# Mutating a nanobody against an Algiphilus STAS domain protein

The target was a STAS domain-containing protein from Algiphilus sp. The site was a mostly helical surface with adjoining loops, mixing hydrophobic and charged side chains. All structures and outcomes here were computed, and none was checked by experiment.

Target: MPVESDVTSASITLPADLHMGGIDSLRQTLVAHVEEQGPLTLDGGAVDRVSTAGLQLLVVFFRDRMLVERSTQWTRISDPLRDAVHWLGLADHLALSSHSPLPQS

Starting nanobody: QVQLQESGGGLVQAGGSLRLSCAASEHIFDSYPSGWFRQAPGKEREFVAAILWLTGRTYYADSVKGRFTISRDNAKRTQYLQMSSLKPEDTAVYYCAAVRAPGGGGSREELFYWGQGTQVTVSS

Co-folded model of the target and the binder:
């Protein structure tokens, strides 16, 4: 945490609802940040409800940023989010694989 | 299972133009973010151009902005790179790529589907 200059200036806080009611807002937020040149962090600590569609938007967001060689990392992940990612087998797609134990790339 | 095949490379004079094509064995370009990379001798493979999935917009490395244009024809399963105002520094093998898996560790080869590459040589 001492060297946080690359992280502190670009951060997205995910809303509690990544289900039907929050999907359009999530998409708009992700579109607004996908071309961010610096490192980007996602704070998923408030996430309470998540759907497959919400996770798929996140996967595509990580894919787009990977293609243009931009860093995307999680700061916090709520239990509902973590459980949904695990149950759907999307950990590798969201940089949460056990082969990459904590920080994302 | 996904196969990408580049074509259209060759020798061209500085200031000239070439159009590269990348044919896909499946309809991947409308489902995966995809783009072009290049590798000059003795250097690491580097990003050239992409079409982002979330926005549909094109994105370019600074060294090629204004000179290169990426496009696609999904009906033909083909992605293109139009290169204009070519310079000797553009000499490289050009690779078509699509993102396979964005997460975890692993090498770039594991994270992308890659074509075999096509040589572009720009003479001065």
């Amino acid at each position: 945490m001492p060297v946080e200059s690359d992280v502190t200036s670009a951060s997205i806080t995910l809303p509690a609802d990544l289900h039907m009611g929050g999907i359009d807002s999530l998409r708009q937020t992700l579109v607004a940040h996908v071309e961010e040149q610096g490192p980007l962090t996602l704070d998923g600590g408030a996430v309470d409800r998540v759907s497959t569609a919400g996770l798929q938007l996140l996967v595509v967001f990580f894919r787009d940023r990977m293609l243009v060689e931009r860093s995307t990392q999680w700061t916090r992940i709520s239990d509902p989010l973590r459980d949904a990612v695990h149950w759907l087998g999307l950990a590798d797609h969201l940089a949460l694989s056990s082969h990459s134990p904590l920080p994302q790339s | 299972q996904v196969q990408l095949q580049e074509s259209g490379g060759g020798l061209v004079q500085a200031g000239g133009s070439l159009r590269l094509s990348c044919a896909a064995s499946e309809h991947i370009f409308d489902s995966y973010p995809s783009g072009w990379f290049r590798q000059a001798p003795g250097k690491e493979r580097e990003f050239v151009a992409a079409i982002l999935w979330l926005t549909g917009r094109t994105y370019y490395a600074d060294s090629v902005k204004g000179r290169f244009t990426i496009s696609r024809d999904n009906a033909k399963r083909t992605q293109y790179l139009q290169m204009s105002s070519l310079k000797p520094e553009d000499t490289a093998v050009y690779y078509c790529a699509a993102v396979r898996a964005p997460g975890g560790g692993g090498s770039r080869e594991e994270l992308f589907y890659w074509g075999q590459g096509t040589q572009v040589t720009v003479s001065s």

Numbering runs sequentially along each chain, not by an antibody scheme. The binder's CDR2 lay against the target's Val31, Val34, Glu35, Val60 and Asp64, while CDR1 and CDR3 met at target Arg63. CDR3 and the framework also covered the target's Met66, Leu67 and Val68. Each variant was compared with the baseline, meaning the best design up to that point.

## Phenylalanine in place of Tyr32, glutamate in place of Leu52, lysine in place of Arg57

This variant was predicted to be far less able to bind, and it yielded no reliable model of the complex. In CDR2, Leu52 had packed against the target's Glu35 and Asp64, so a glutamate there may have been repelled. However, CDR1's Tyr32 had rested on target Arg63 and CDR2's Arg57 had paired with target Glu35, so no single mutation could be blamed.

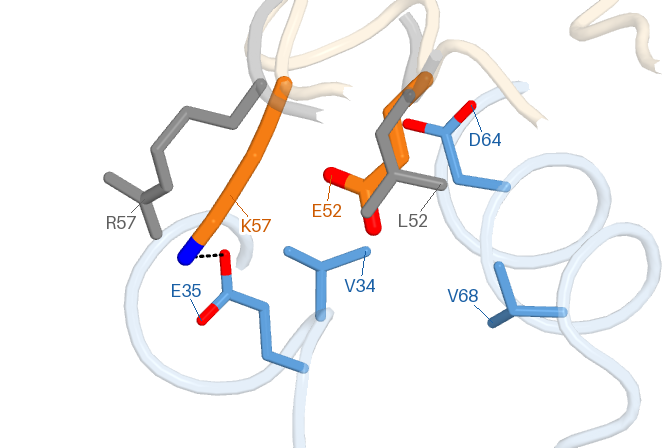
Glu52 and Lys57 near target Val34, Glu35, Asp64 and Val68, with old side chains gray, new ones orange and target residues blue. In every panel, a dashed line is a polar contact in that particular model; the text goes by what most predictions agree on, which may be fewer bonds.

## Proline in place of Leu54

The interface with Pro54 was likely far worse than the baseline's, and the binder could not be placed with confidence. Leu54, in CDR2, had packed against the target's Val34, Val60 and Phe61, and its backbone had hydrogen-bonded to Asp64. Proline has no backbone NH and restricts loop shape, so it probably compromised both roles.

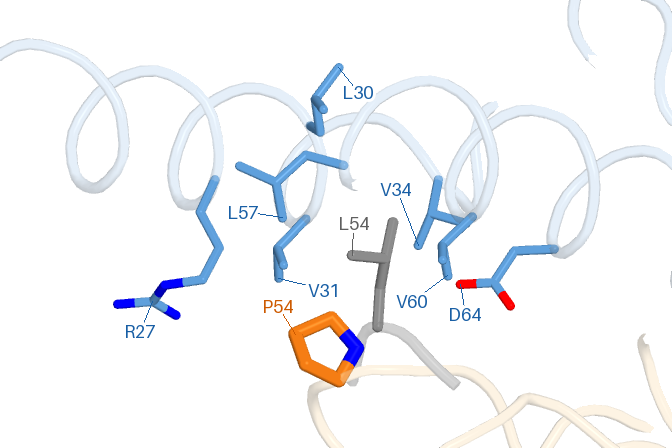
Proline in place of Leu54, with target Val31, Val34, Val60 and Asp64.

## Tryptophan in place of Ser34, arginine in place of Leu52, asparagine in place of Pro102

The prediction for this combination was unfavorable. Arg52 reached the target's Val34, Val68 and Asp64 backbone, but put its positive charge near target Arg70, a possible penalty. In CDR3, Asn102 traded proline's packing on target Arg63 and His93 for backbone bonds to Asp92 and Ala95 and contact with Phe62. Trp34 in CDR1, like the serine, only grazed target Leu67. The individual effects could not be separated.

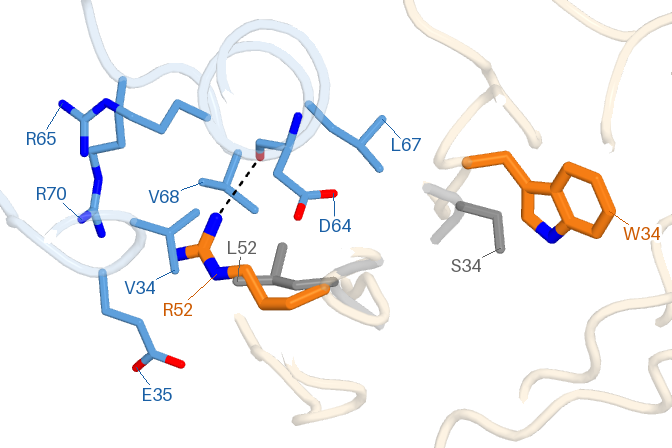
Arg52 and Trp34, with target Val34, Asp64, Leu67, Val68 and Arg70.

## Serine in place of Arg57, lysine in place of Tyr59, valine in place of Pro102

With these mutations, the modelled interaction was strengthened, and all three entered the baseline. In CDR2, Ser57 kept a hydrogen bond to target Glu35, while Lys59 took over the salt bridge, retaining tyrosine's contact with target Val68 but dropping those with Arg70.

Val102 extended proline's packing to the target's Phe62, Met66, Leu94 and Ala95. It also made a backbone bond with target Asp92, plausibly through the NH that proline lacks. Either region could have supplied the gain.

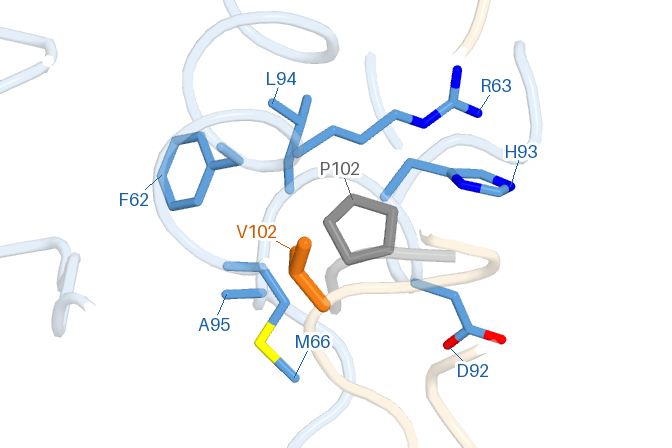
Valine in place of Pro102, with target Phe62, Arg63, Met66, Asp92 and His93.

## Asparagine in place of Ser31, serine in place of Tyr32, alanine in place of Leu52

Carrying these, the nanobody was expected to be a much weaker binder than the baseline, and no dependable complex emerged. Ser31 in CDR1 had only brushed target Arg63, but Tyr32 had packed against it, and Leu52 against target Glu35 and Asp64. Shrinking both larger side chains may have removed too much contact surface.

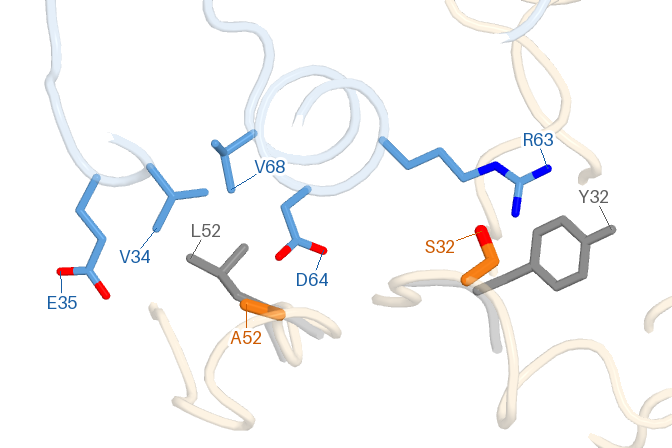
Ala52 and Ser32, with target Val34, Glu35, Arg63, Asp64 and Val68.

## Leucine in place of Trp53

The Leu53 variant was predicted to bind better and became the baseline. This CDR2 position kept its packing on target Val60 and its backbone bond to Asp64. Neighboring Leu52 gained target Val34, while Leu54 lost target Phe61 and Val102 lost target Arg63. The smaller side chain perhaps let the loop settle, though the contacts gave no clear explanation.

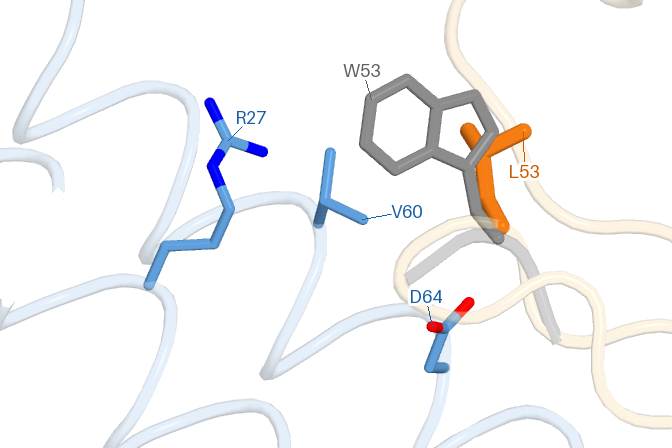
Leucine in place of Trp53, with target Arg27, Val60 and Asp64.

## Alanine in place of Pro33

The interface with Ala33 was likely on a par with the baseline's, so proline stayed. Pro33, in CDR1, had packed against the target's Arg63, Asp64 and Leu67, and alanine lost only Asp64. The ring itself seemed dispensable.

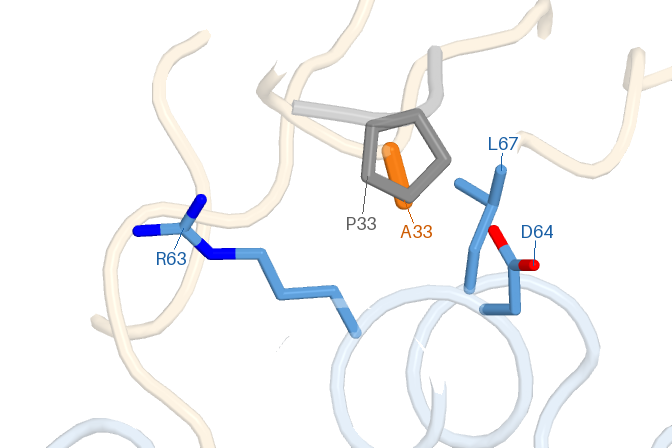
Alanine in place of Pro33, with target Arg63, Asp64 and Leu67.

## Arginine in place of Ser57

Restoring arginine was predicted to be neutral, and serine was kept. The hydrogen bond to target Glu35 became a salt bridge again, perhaps adding little because Lys59 already paired with that carboxylate. This suggested that the earlier triple mutation owed its gain to Lys59, Val102 or both.

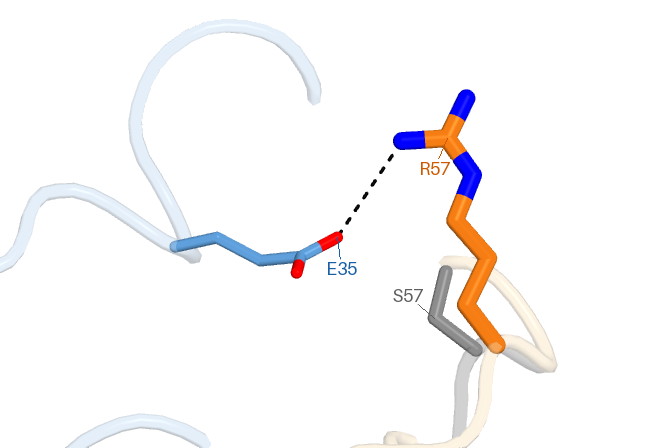
Arginine in place of Ser57, with target Glu35.

## Leucine in place of Ala97

Once Leu97 was introduced, the modelled interaction was undermined. Alanine, at the base of CDR3, had scarcely reached target Leu67, whereas leucine packed against it. The added hydrophobic contact did not explain the loss, but the bulk may have crowded neighboring binder residues.

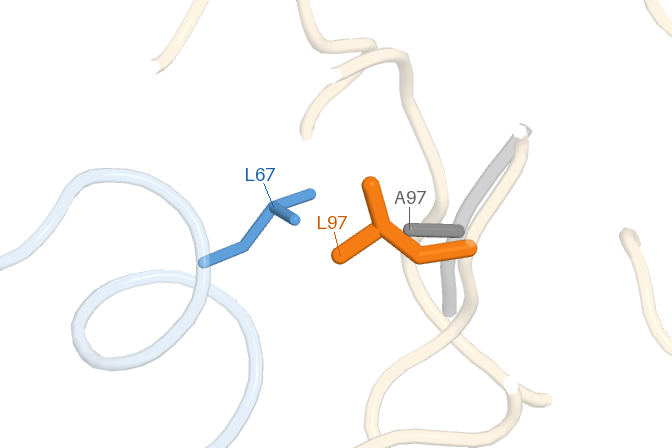
Leucine in place of Ala97, with target Leu67.

## Leucine in place of Pro33

With Leu33, the nanobody was modelled as a far weaker binder. Proline's packing on target Arg63, Asp64 and Leu67 gave way to just a backbone bond to Arg63. The interface also shifted: the binder's Tyr32, Phe47 and Leu53 lost their packing on target Arg63, Val68 and Val60, respectively. Since alanine had been tolerated, leucine was probably too large.

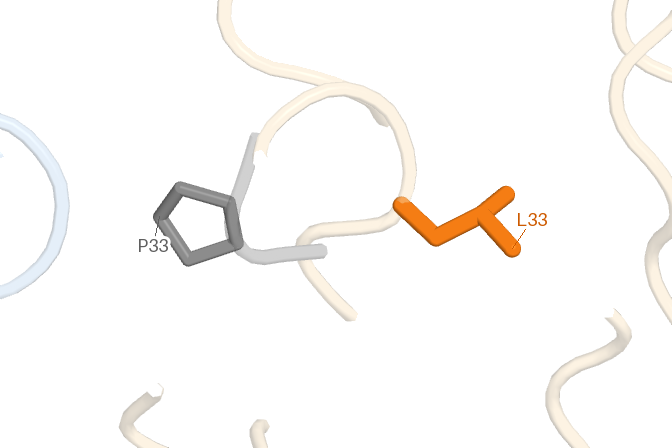
Leucine in place of Pro33, with the old binder laid onto the new pose and no target residue close enough to draw.

## Phenylalanine in place of Tyr32

On its own, Phe32 was predicted to leave the nanobody about as able to bind, and it was not adopted. Tyrosine's hydrogen bond to target Arg63 disappeared, but the ring still packed there, suggesting that the hydroxyl mattered little. This also made Phe32 a less likely culprit in the first variant, although the background differed.

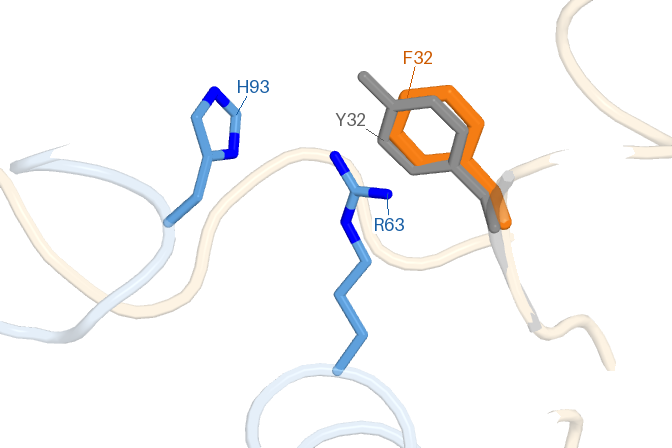
Phenylalanine in place of Tyr32, with target Arg63 and His93.

## Lysine in place of Pro33

The Lys33 interface was likely far worse than the baseline's, with no trustworthy binding pose. A long, positive side chain would have had to fit where proline nestled against target Arg63, Asp64 and Leu67. Size probably mattered, as with leucine, and repulsion from Arg63 may have added to it.

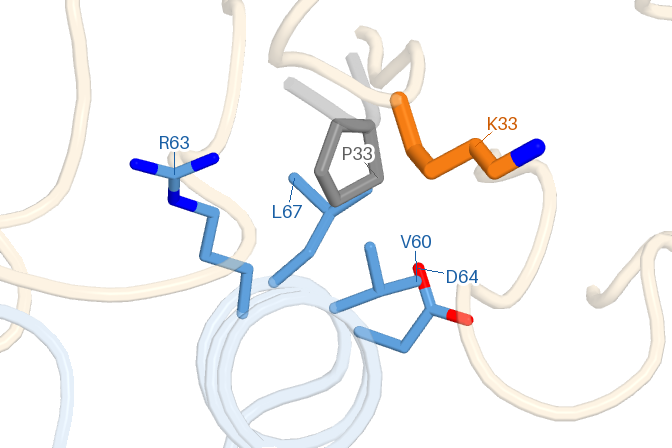
Lysine in place of Pro33, with the variant laid onto the earlier design's pose beside target Val60, Arg63, Asp64 and Leu67.

## Phenylalanine in place of Ser31

The computed effect of Phe31 was neutral, so serine remained. Ser31 had by now formed a backbone bond to target Arg63, which phenylalanine only skimmed, while Val102 regained contact with that arginine. Position 31 appeared to be peripheral.

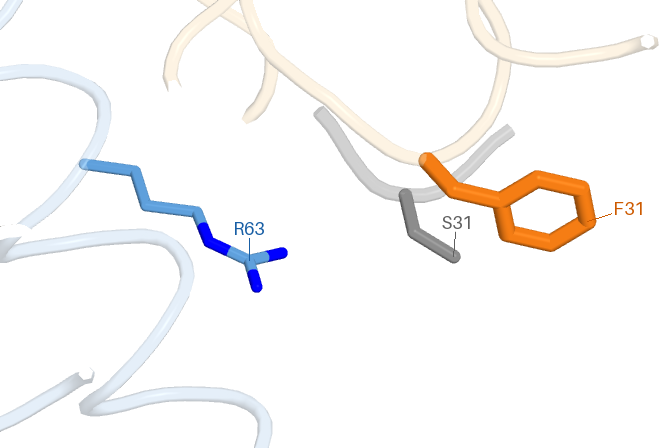
Phenylalanine in place of Ser31, with target Arg63.

## Leucine in place of Ser34

With Leu34, the interaction was predicted to strengthen, and the mutation joined the baseline. The contacts did not show why: both side chains made only marginal contact with target Leu67, and Val102 lost target Leu94. Leucine may have supported the loops from within the binder.

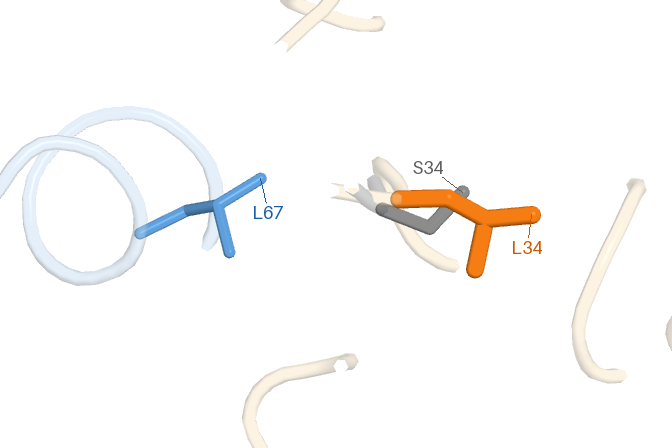
Leucine in place of Ser34, with target Leu67.

## Phenylalanine in place of Ala50

Carrying Phe50, the nanobody was expected to be a weaker binder. At this CDR2 position, the ring kept alanine's contact with target Leu67 and added Val68. However, the binder's Phe47 and Lys59 both lost Val68, and Leu52 lost target Val34. The ring apparently gained its contact at its neighbors' expense.

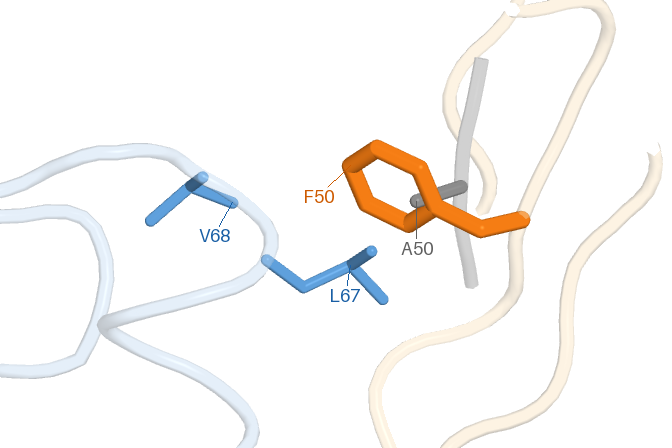
Phenylalanine in place of Ala50, with target Leu67 and Val68.

## Lysine in place of Arg100

The Lys100 variant was expected to bind about as well as the baseline and was set aside. Arg100, in CDR3, had lain at the fringe of target His93, and lysine made a backbone bond to it. The swap preserved charge, and a backbone bond needs no particular side chain, which may explain the tolerance.

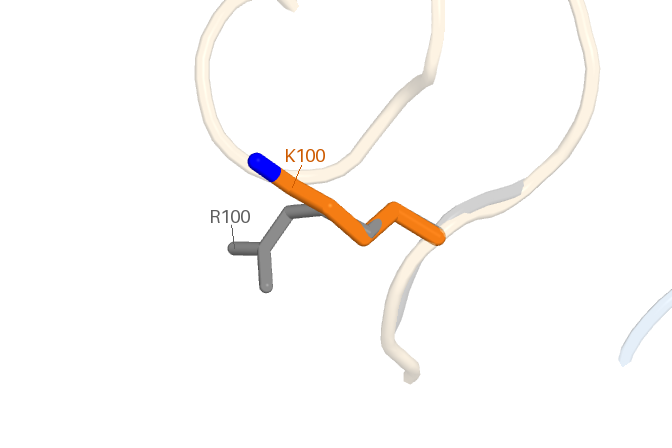
Lysine in place of Arg100, with no target residue close enough to draw.

## Isoleucine in place of Leu54

The interface with Ile54 was likely about equal to the baseline's, so leucine stayed. Isoleucine kept the target's Val31, Val34 and Val60 and the backbone bond to Asp64. It lost Leu30 but gained Phe61 and a backbone bond to Arg27. Unlike proline, it offered similar hydrophobic bulk with a free NH.

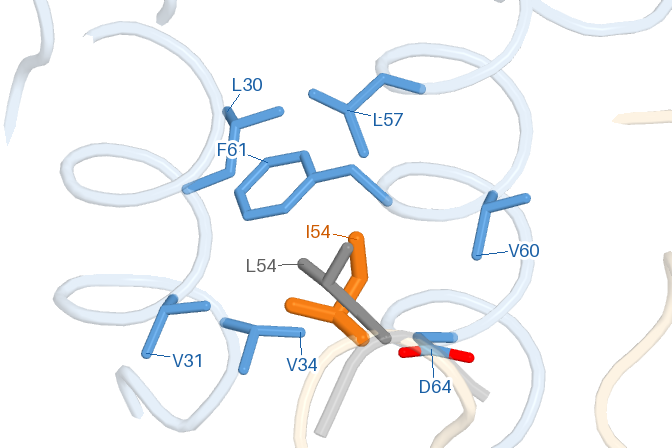
Isoleucine in place of Leu54, with target Leu30, Val31, Val34, Val60, Phe61 and Asp64.

## The best design and what the predictions favored

The best design carried Leu34, Leu53, Ser57, Lys59 and Val102. It was predicted to bind far better than the starting nanobody, with a confidently modelled interface.

Final nanobody: QVQLQESGGGLVQAGGSLRLSCAASEHIFDSYPLGWFRQAPGKEREFVAAILLLTGSTKYADSVKGRFTISRDNAKRTQYLQMSSLKPEDTAVYYCAAVRAVGGGGSREELFYWGQGTQVTVSS

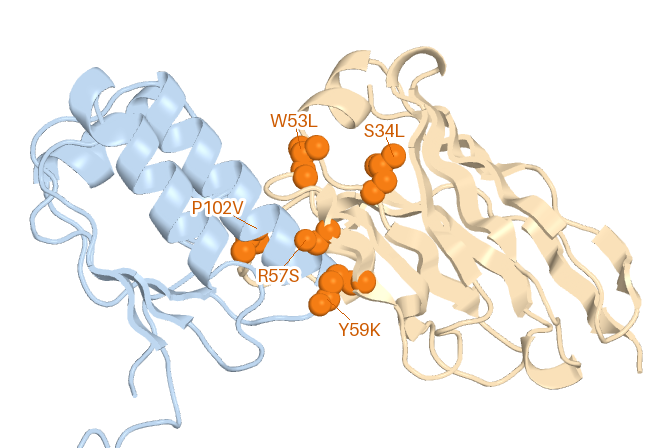
The whole final complex, with the target pale blue, the binder pale orange and the side chains that differ from the start as orange spheres.

The predictions favored aliphatic side chains at binder positions 52 to 54, against the target's Val31, Val34 and Val60, with the backbone of 53 and 54 free to bond to target Asp64. Leucine beat tryptophan at 53, and leucine or isoleucine served at 54. Every variant replacing Leu52 fared worse, though always with other mutations.

Around target Arg63, the models favored a small residue at binder position 33 and accepted either aromatic ring tried at 32. Leucine at 34 helped, apparently indirectly. Lys59, paired with target Glu35, and Val102, against target Phe62, Met66 and His93, were favored as part of one combination. Positions 31, 57 and 100 tolerated the single swaps tried.

The predictions argued against proline at 54, long side chains at 33, and extra bulk at 50 or 97, where small residues suited the surface around target Leu67 even when larger ones touched more of it.